Researcher: The target is a DNA-binding protein from Flavobacteriaceae, possibly a single domain of it, and the binder is a 77-residue minibinder with three helices.

Target sequence: MENPFEIIMNRLDEIEVLINKIKVNEIEKKELLTIKEVADFLKLTVPTIYGYTHRNLIPYIKKGRKLYFYKNEIEEWLMEGKKSSTRELNIRVNKYLMGI

Starting binder: SNEKAKILDLARQLKALIDAGGNADLIEDAVDLLDGMQRLSDKIAAEDDEEEKAEYRALVDQGYNKALKIVAKIKAQ

Modelled complex:
């Protein structure tokens, strides 16, 4: 037979799990960003964000002409980090010069 | 078009800085802007609304001017 304190603690754990599920859903709904909001969030310019979407490096959602972003996906993308080597930069630039 | 000319001009300047061993982190920042200018150029080509095209052209100019400031910073190092 469980003691009264164990019963109470189990119920508190169950309530905590439910509260956390509600909070996650609310956060996800509130954290959809436009391209201007992403640029403001990251302290970058809108053309820079377009550059990231051009290479398919930043997660985005296209709806018609507009791009939207989930803030947590942007935060996860930041944690992955990126850095091009000098050779990679040379390849990227040569593409525009048509002489790679 | 004017966008293509700016993309080509920036690409030539960045190529020269890469070959000269310029600051790679700053060069990458400018290359990211170059990619953005290309994406915006593609949106201009696909857009029928002249007001939307004008907005995209303004963003190309913003990216170009920002990238030129980065180029100047690399040259000062």
């Amino acid at each position: 037979m469980e003691n009264p304190f164990e019963i109470i603690m189990n119920r508190l754990d169950e309530i905590e799990v439910l509260i956390n599920k509600i909070k996650v859903n609310e956060i996800e709904k509130k954290e959809l960003l436009t391209i201007k909001e992403v640029a403001d969030f990251l302290k970058l310019t809108v053309p820079t964000i377009y550059g990231y979407t051009h290479r398919n490096l930043i997660p985005y959602i296209k709806k018609g002409r507009k791009l939207y972003f989930y803030k947590n996906e942007i935060e996860e993308w930041l944690m992955e980090g990126k850095k091009s080597s000098t050779r990679e930069l040379n390849i990227r630039v040569n593409k525009y010069l048509m002489g790679i | 078009s004017n966008e293509k000319a700016k993309i080509l001009d920036l690409a030539r300047q960045l190529k020269a800085l890469i070959d000269a061993g310029g600051n790679a982190d700053l060069i990458e920042d400018a290359v990211d802007l170059l990619d953005g200018m290309q994406r915006l150029s593609d949106k201009i080509a696909a857009e029928d609304d002249e007001e939307e095209k004008a907005e995209y052209r303004a963003l190309v100019d913003q990216g170009y001017n920002k990238a030129l400031k980065i180029v100047a910073k690399i040259k000062a190092q």

What is the site like?

Modeller: It is mostly helical, with one patch around target Tyr50 and His54 and another presenting Leu89, Val93, Tyr96 and Leu97. Target Arg55, Lys62, Arg65, Lys83 and Arg92 add positive charge. All structures and binding outcomes here are computed predictions, with nothing measured in an assay. Each variant is compared with the template, the best design so far.

Researcher: What do I7Y, L14N and E52R do to the starting binder?

Modeller: Predicted affinity decreases. In helix 1, Ile7 rests on target Tyr96 and Leu14 grazes target Val93, while Glu52 in helix 3 has no steady partner. The variant has no reliable pose, but polar asparagine may disturb hydrophobic packing.

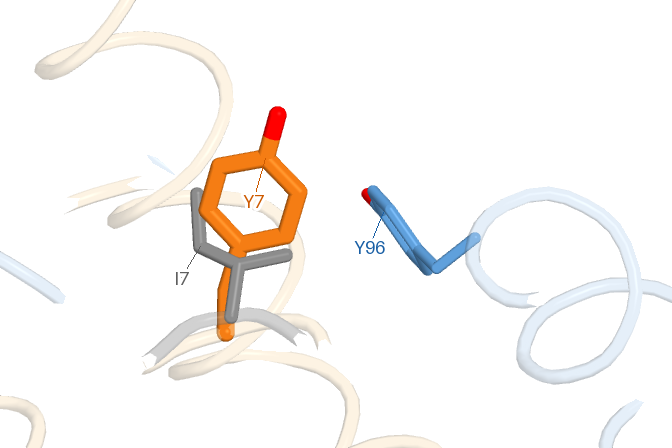
I7Y beside target Tyr96, overlaid on the template's pose, with the old side chain gray, the new one orange and target residues blue. Dashes in these pictures mark polar contacts in a single prediction; the text counts only contacts that most of the models share.

Researcher: And D35S with L40F, in helix 2?

Modeller: This variant is predicted to bind more weakly. Asp35 forms a salt bridge with target Arg92 and a hydrogen bond with target Tyr96; Leu40 lies against target Pro47 and Tyr50. Serine cannot keep that bridge, though the new pose is too uncertain to blame either mutation.

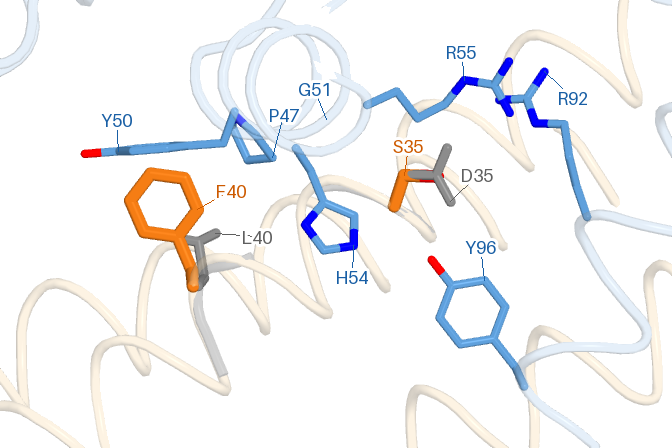
D35S and L40F on the template's pose, with target Pro47, Tyr50, Arg92 and Tyr96.

Researcher: What about R12L and K15Y, in helix 1?

Modeller: Predicted affinity is about the same, so the template stays. Both positions still touch target Leu97. Tyr15 trades lysine's hydrogen bond to target Asn90 for packing against target Asn94, perhaps an even exchange.

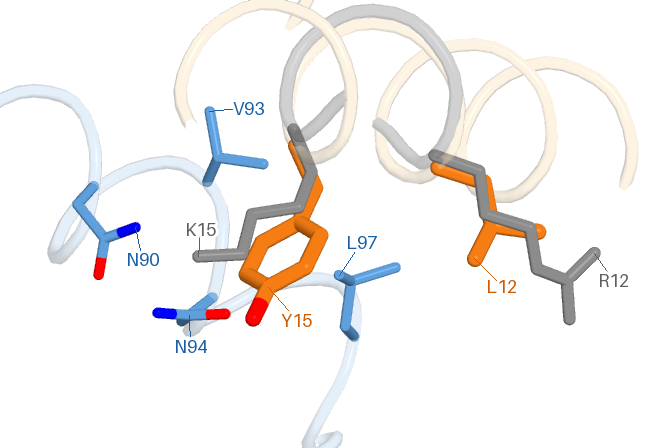
K15Y and R12L with target Asn90, Asn94 and Leu97.

Researcher: How do L8M and A46E fare?

Modeller: The modelled interface improves, and this becomes the template. Flexible Met8 keeps leucine's contact with target Leu97 and also reaches target Ile100. Ala46 has no steady partner, whereas Glu46, ending helix 2, brushes target Arg65. Binder Asp32 also gains a salt bridge to target Arg55. Either mutation could be responsible.

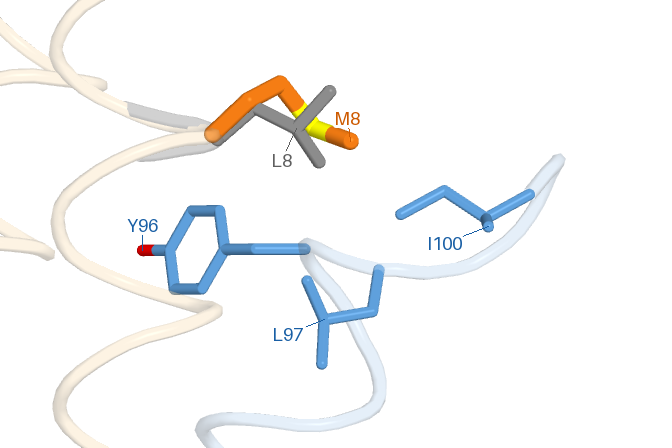
L8M with target Tyr96, Leu97 and Ile100.

Researcher: What happens with L33F and Q38F, in helix 2?

Modeller: The variant is expected to be a weaker binder. Position 33 keeps target Pro47 but swaps Thr48 for Thr45, and position 38 adds target His54 to Tyr96. Binder Asp32 loses its bridge to target Arg55, and binder Arg39 nears the like-charged target Lys62, so the rings may unsettle their neighbours.

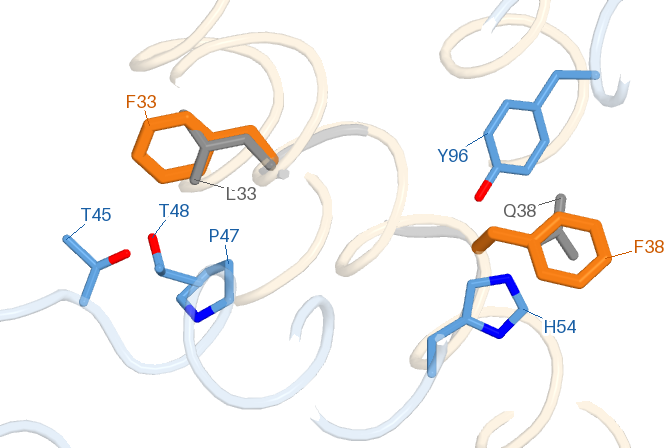
L33F and Q38F with target Thr45, Pro47, His54 and Tyr96.

Researcher: And E28Q with Q38E?

Modeller: Predicted affinity decreases. In helix 2, Glu28 bridges to target Arg92 and hydrogen-bonds to both the side chain and backbone of target Ser84. Of these bonds, neutral Gln28 keeps only the backbone one. Glu38 adds contact with target His54, so the lost charge at 28 seems the likelier cause.

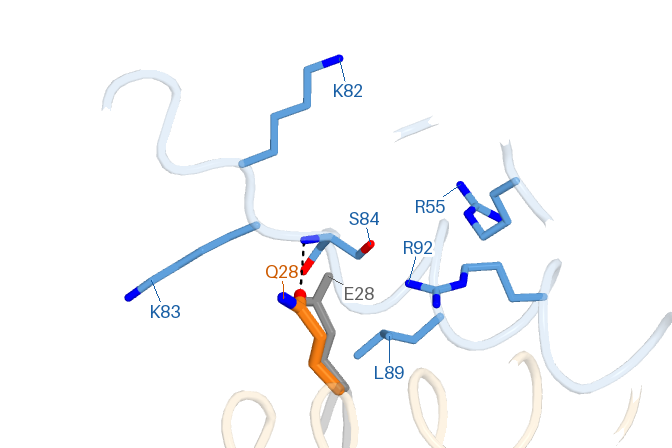
E28Q with target Lys83, Ser84, Leu89 and Arg92.

Researcher: What do D35E, G36V and R39F give?

Modeller: The modelled interface deteriorates sharply, leaving no dependable pose. In the template, Asp35 pairs with target Arg92, Gly36 skims target Pro47, Tyr50 and Gly51, and Arg39 bonds to the backbone of target Thr53. Valine may not fit where glycine does, but all three positions change together.

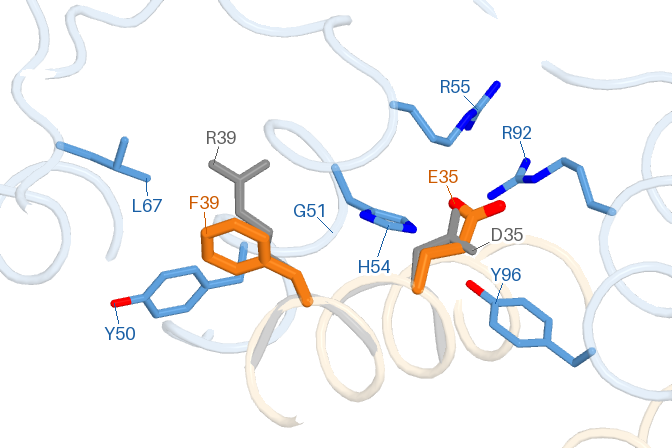
D35E and R39F on the template's pose, with target Tyr50, His54, Arg55 and Arg92.

Researcher: How about R12K, D42G and E52R?

Modeller: It is predicted to bind much more weakly. Binder Glu52 bridges to target Lys66 in this template; Arg52 instead meets target Ile8 in a shifted pose. Lys12 touches target Leu97, and Gly42 loses aspartate's faint contact with target His54. Charge reversal and a helix loosened by glycine are both plausible causes.

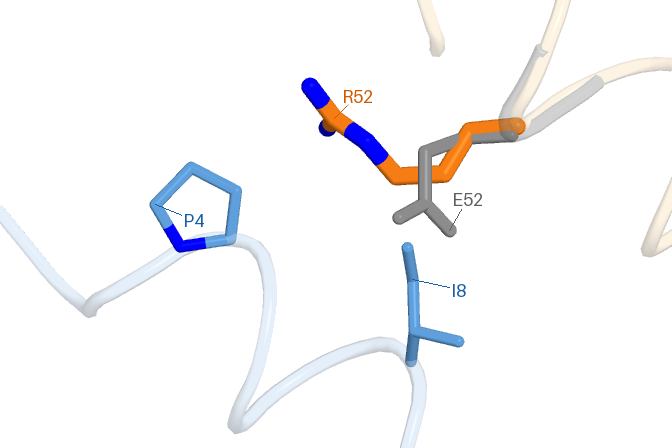
E52R with target Pro4 and Ile8, the old binder overlaid on the new pose.

Researcher: And I27V with K66R?

Modeller: Predicted affinity hardly changes, and neither is kept. In helix 2, the smaller Val27 still reaches target Leu89. In helix 3, Arg66 loses lysine's contact with target Thr45, while a new bridge from binder Asp48 to target Arg65 may compensate.

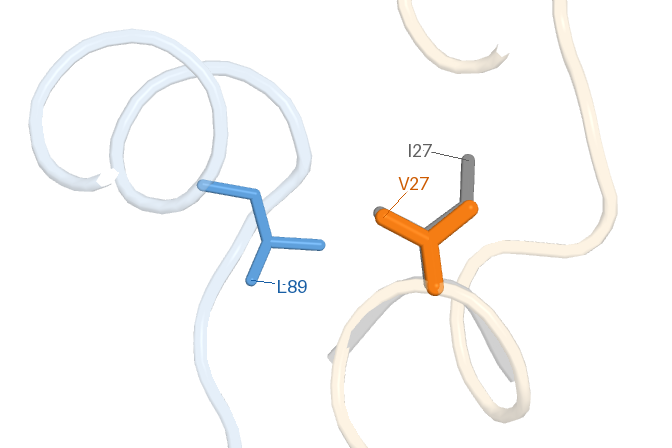
I27V with target Leu89.

Researcher: What follows from G36L, R39L and K66S?

Modeller: Predicted affinity decreases steeply, and the variant cannot be placed with confidence. Leu39 cannot make arginine's hydrogen bond to target Thr53, and Ser66 shortens the side chain that meets target Thr45. Crowding at 36 is again plausible, although both variants that replace Gly36 also replace Arg39.

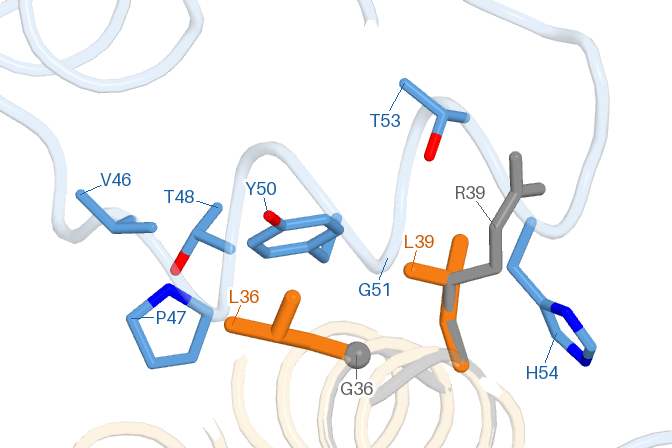
R39L and G36L on the template's pose, with target Pro47, Tyr50, Gly51 and Thr53.

Researcher: What about I7V, A24L and E55K?

Modeller: The modelled interface deteriorates. Val7 retains target Tyr96, and position 55 has no steady partner either way. Leu24, early in helix 2, presses on target Leu89, which alanine only grazes. That bulk might explain why the pose shifts and binder Glu28 loses its bond to the backbone of target Ser84.

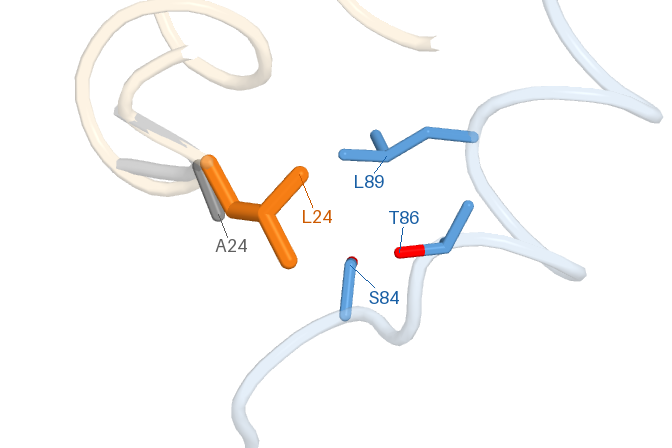
A24L with target Ser84, Thr86 and Leu89, the old binder overlaid on the new pose.

Researcher: And R39I, D42I and L59E?

Modeller: A weaker binder is expected. Ile39 keeps target Tyr50 and His54 but lacks the bond to Thr53, and Ile42 makes no steady contact. In helix 3, Leu59 covers target Val46 and Pro47, while Glu59 keeps only Val46; a charge probably suits that nonpolar patch poorly.

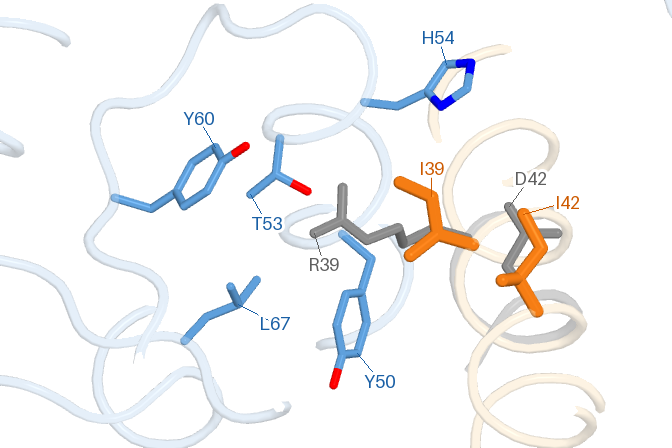
R39I and D42I with target Tyr50, Thr53 and His54.

Researcher: How do D32N, R39Y and K43E fare?

Modeller: Predicted affinity increases, and all three enter the template. Lys43 touches target Tyr50 and the backbone of Arg65, whereas Glu43 forms salt bridges with target Lys62 and Arg65. Tyr39 keeps target Tyr50 and His54 and hydrogen-bonds to Lys62 instead of Thr53. Asn32 gives up bridges to target Arg55 and Arg92 for a hydrogen bond to Arg92. Better charge matching around 39 and 43 plausibly outweighs that loss.

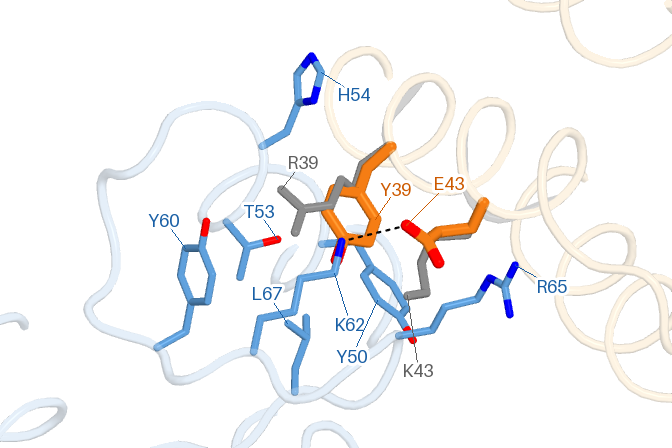
R39Y and K43E with target Tyr50, His54, Lys62 and Arg65.

Researcher: What do A11V, D25N and E28D do?

Modeller: The variant is predicted to bind about as tightly, so the template stands. Val11 adds target Tyr96 to Leu97. Asn25 loses the bridge to target Lys83, but binder Asp29 takes it over. The shorter Asp28 still pairs with target Arg92, suggesting that charge matters more than length there.

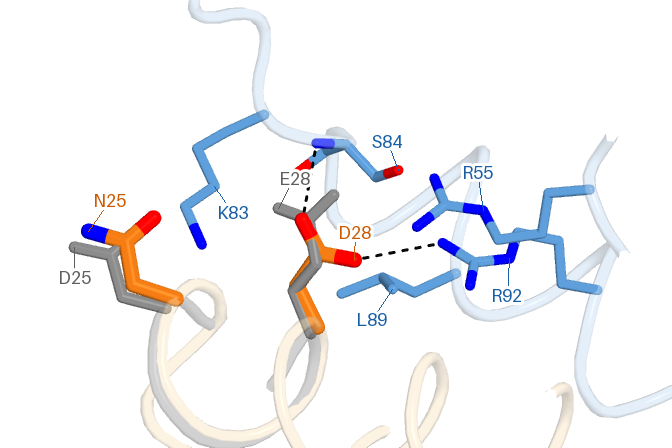
E28D and D25N with target Lys83, Ser84 and Arg92.

Researcher: And E28R, L33I and L34A?

Modeller: This is expected to be a far weaker binder. Arg28 forfeits the bridge to target Arg92 and puts positive charge beside target Lys83. Ile33 loses target Pro47 and only skims Thr48, while Ala34 offers target Tyr96 a smaller side chain. Repulsion and thinner packing may both contribute.

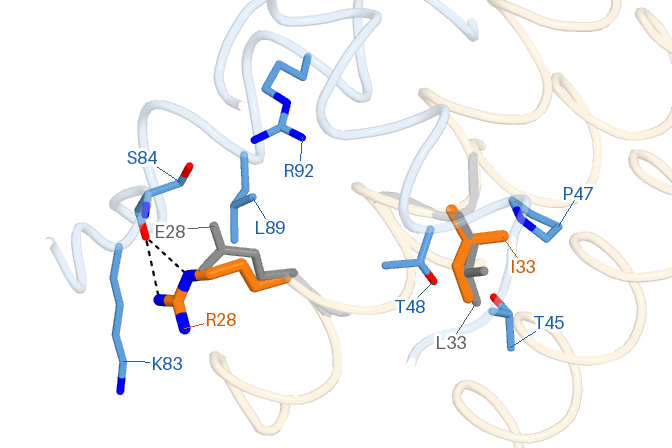
E28R and L33I with target Pro47, Thr48, Lys83 and Arg92.

Researcher: What happens with R12M, Y39F and E43R?

Modeller: It is predicted to bind more weakly. Met12 keeps target Leu97. Phe39 gains target Leu67 but has no hydroxyl to bond with target Lys62. Arg43 still touches target Arg65 yet loses glutamate's salt bridges, which fits a preference for an acid here.

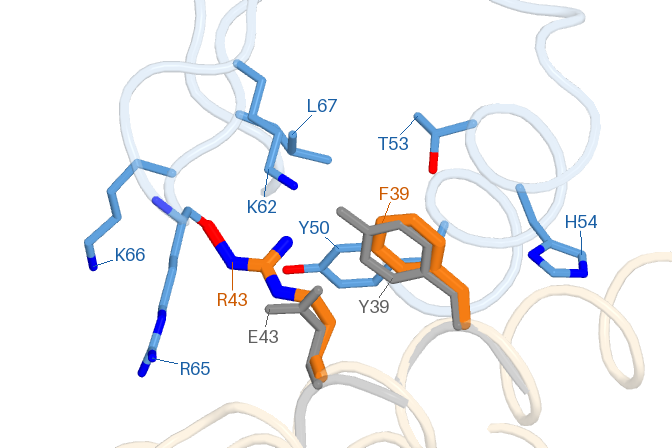
Y39F and E43R with target Tyr50, Lys62, Arg65 and Leu67.

Researcher: How about R12Q, D35E and K66E?

Modeller: This variant is predicted to bind more tightly and becomes the template. Gln12 stays on target Leu97. Glu35 retains aspartate's bridges to target Arg55 and Arg92, and lies against target Tyr96 instead of hydrogen-bonding to it. Glu66 adds a hydrogen bond to target Thr45. Removing positive charge may suit this basic site, though no mutation is isolated. D35E is tolerated here, which points to G36V or R39F in the earlier variant carrying it.

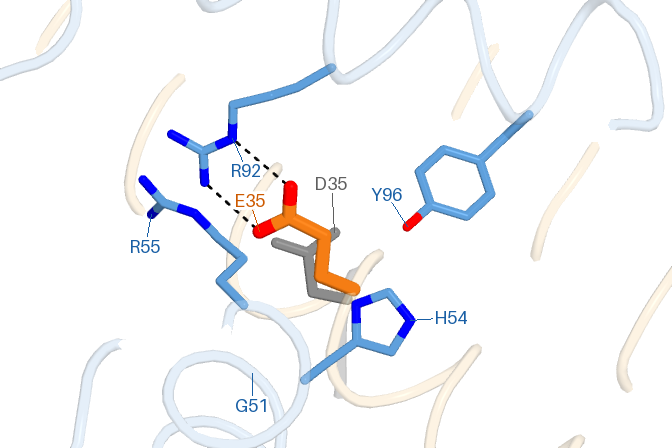
D35E with target His54, Arg55, Arg92 and Tyr96.

Researcher: And A11F, D25L and Y39R?

Modeller: The modelled interface deteriorates greatly. Arg39 bonds to target Thr53 but loses target Tyr50, and brings like charge to target Lys62 where tyrosine offers a hydrogen bond. Leu25 makes fuller contact with target Lys83. Phe11 spreads from target Leu97 onto Val93 and Tyr96, possibly displacing binder Val31 and Ile7, which lose those contacts.

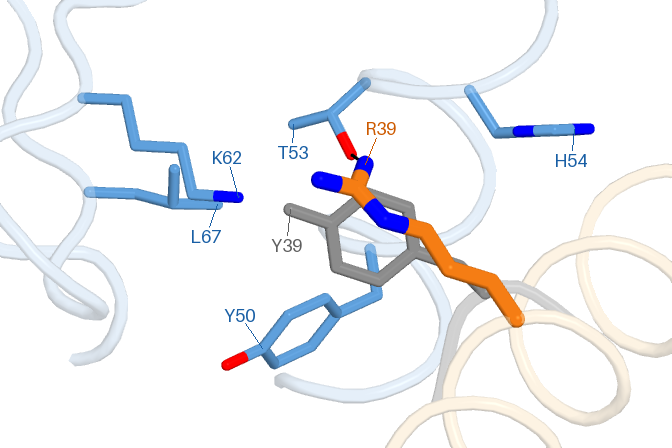
Y39R with target Tyr50, Thr53, His54 and Lys62.

Researcher: Which design is best overall?

Modeller: The template carrying L8M, R12Q, D32N, D35E, R39Y, K43E, A46E and K66E. It is predicted to bind far more tightly than the start, with a confidently modelled interface.

Final binder: SNEKAKIMDLAQQLKALIDAGGNADLIEDAVNLLEGMQYLSDEIAEEDDEEEKAEYRALVDQGYNEALKIVAKIKAQ

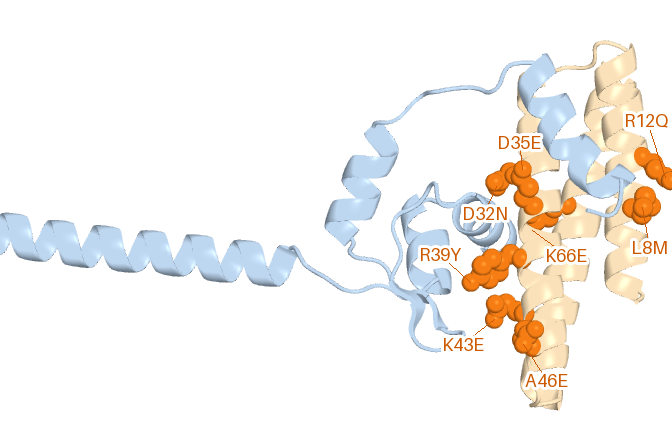
The final complex, with the target pale blue, the binder pale orange and side chains that differ from the start as orange spheres.

Researcher: What does this target want from a binder?

Modeller: The predictions favor acids along helix 2: at 28 for target Arg92, at 35 for target Arg55 and Arg92, and at 43 for target Lys62 and Arg65. Tyrosine suits 39, offering a ring to target Tyr50 and His54 and a hydroxyl to Lys62. Binder Asn32 and Glu66 supply further hydrogen bonds.

They also favor small or medium nonpolar side chains at binder 7, 8, 11, 18, 27, 31 and 34, against the target helix bearing Leu89, Val93, Tyr96 and Leu97, and leucines at 33 and 59 over target Pro47. They disfavor positive charge at binder 28, 39 and 43, loss of the acid at 28 or 35, aromatic rings at 7, 11 or 33, and added bulk at Ala24 or Gly36. Since every variant combines mutations, each preference remains an inference.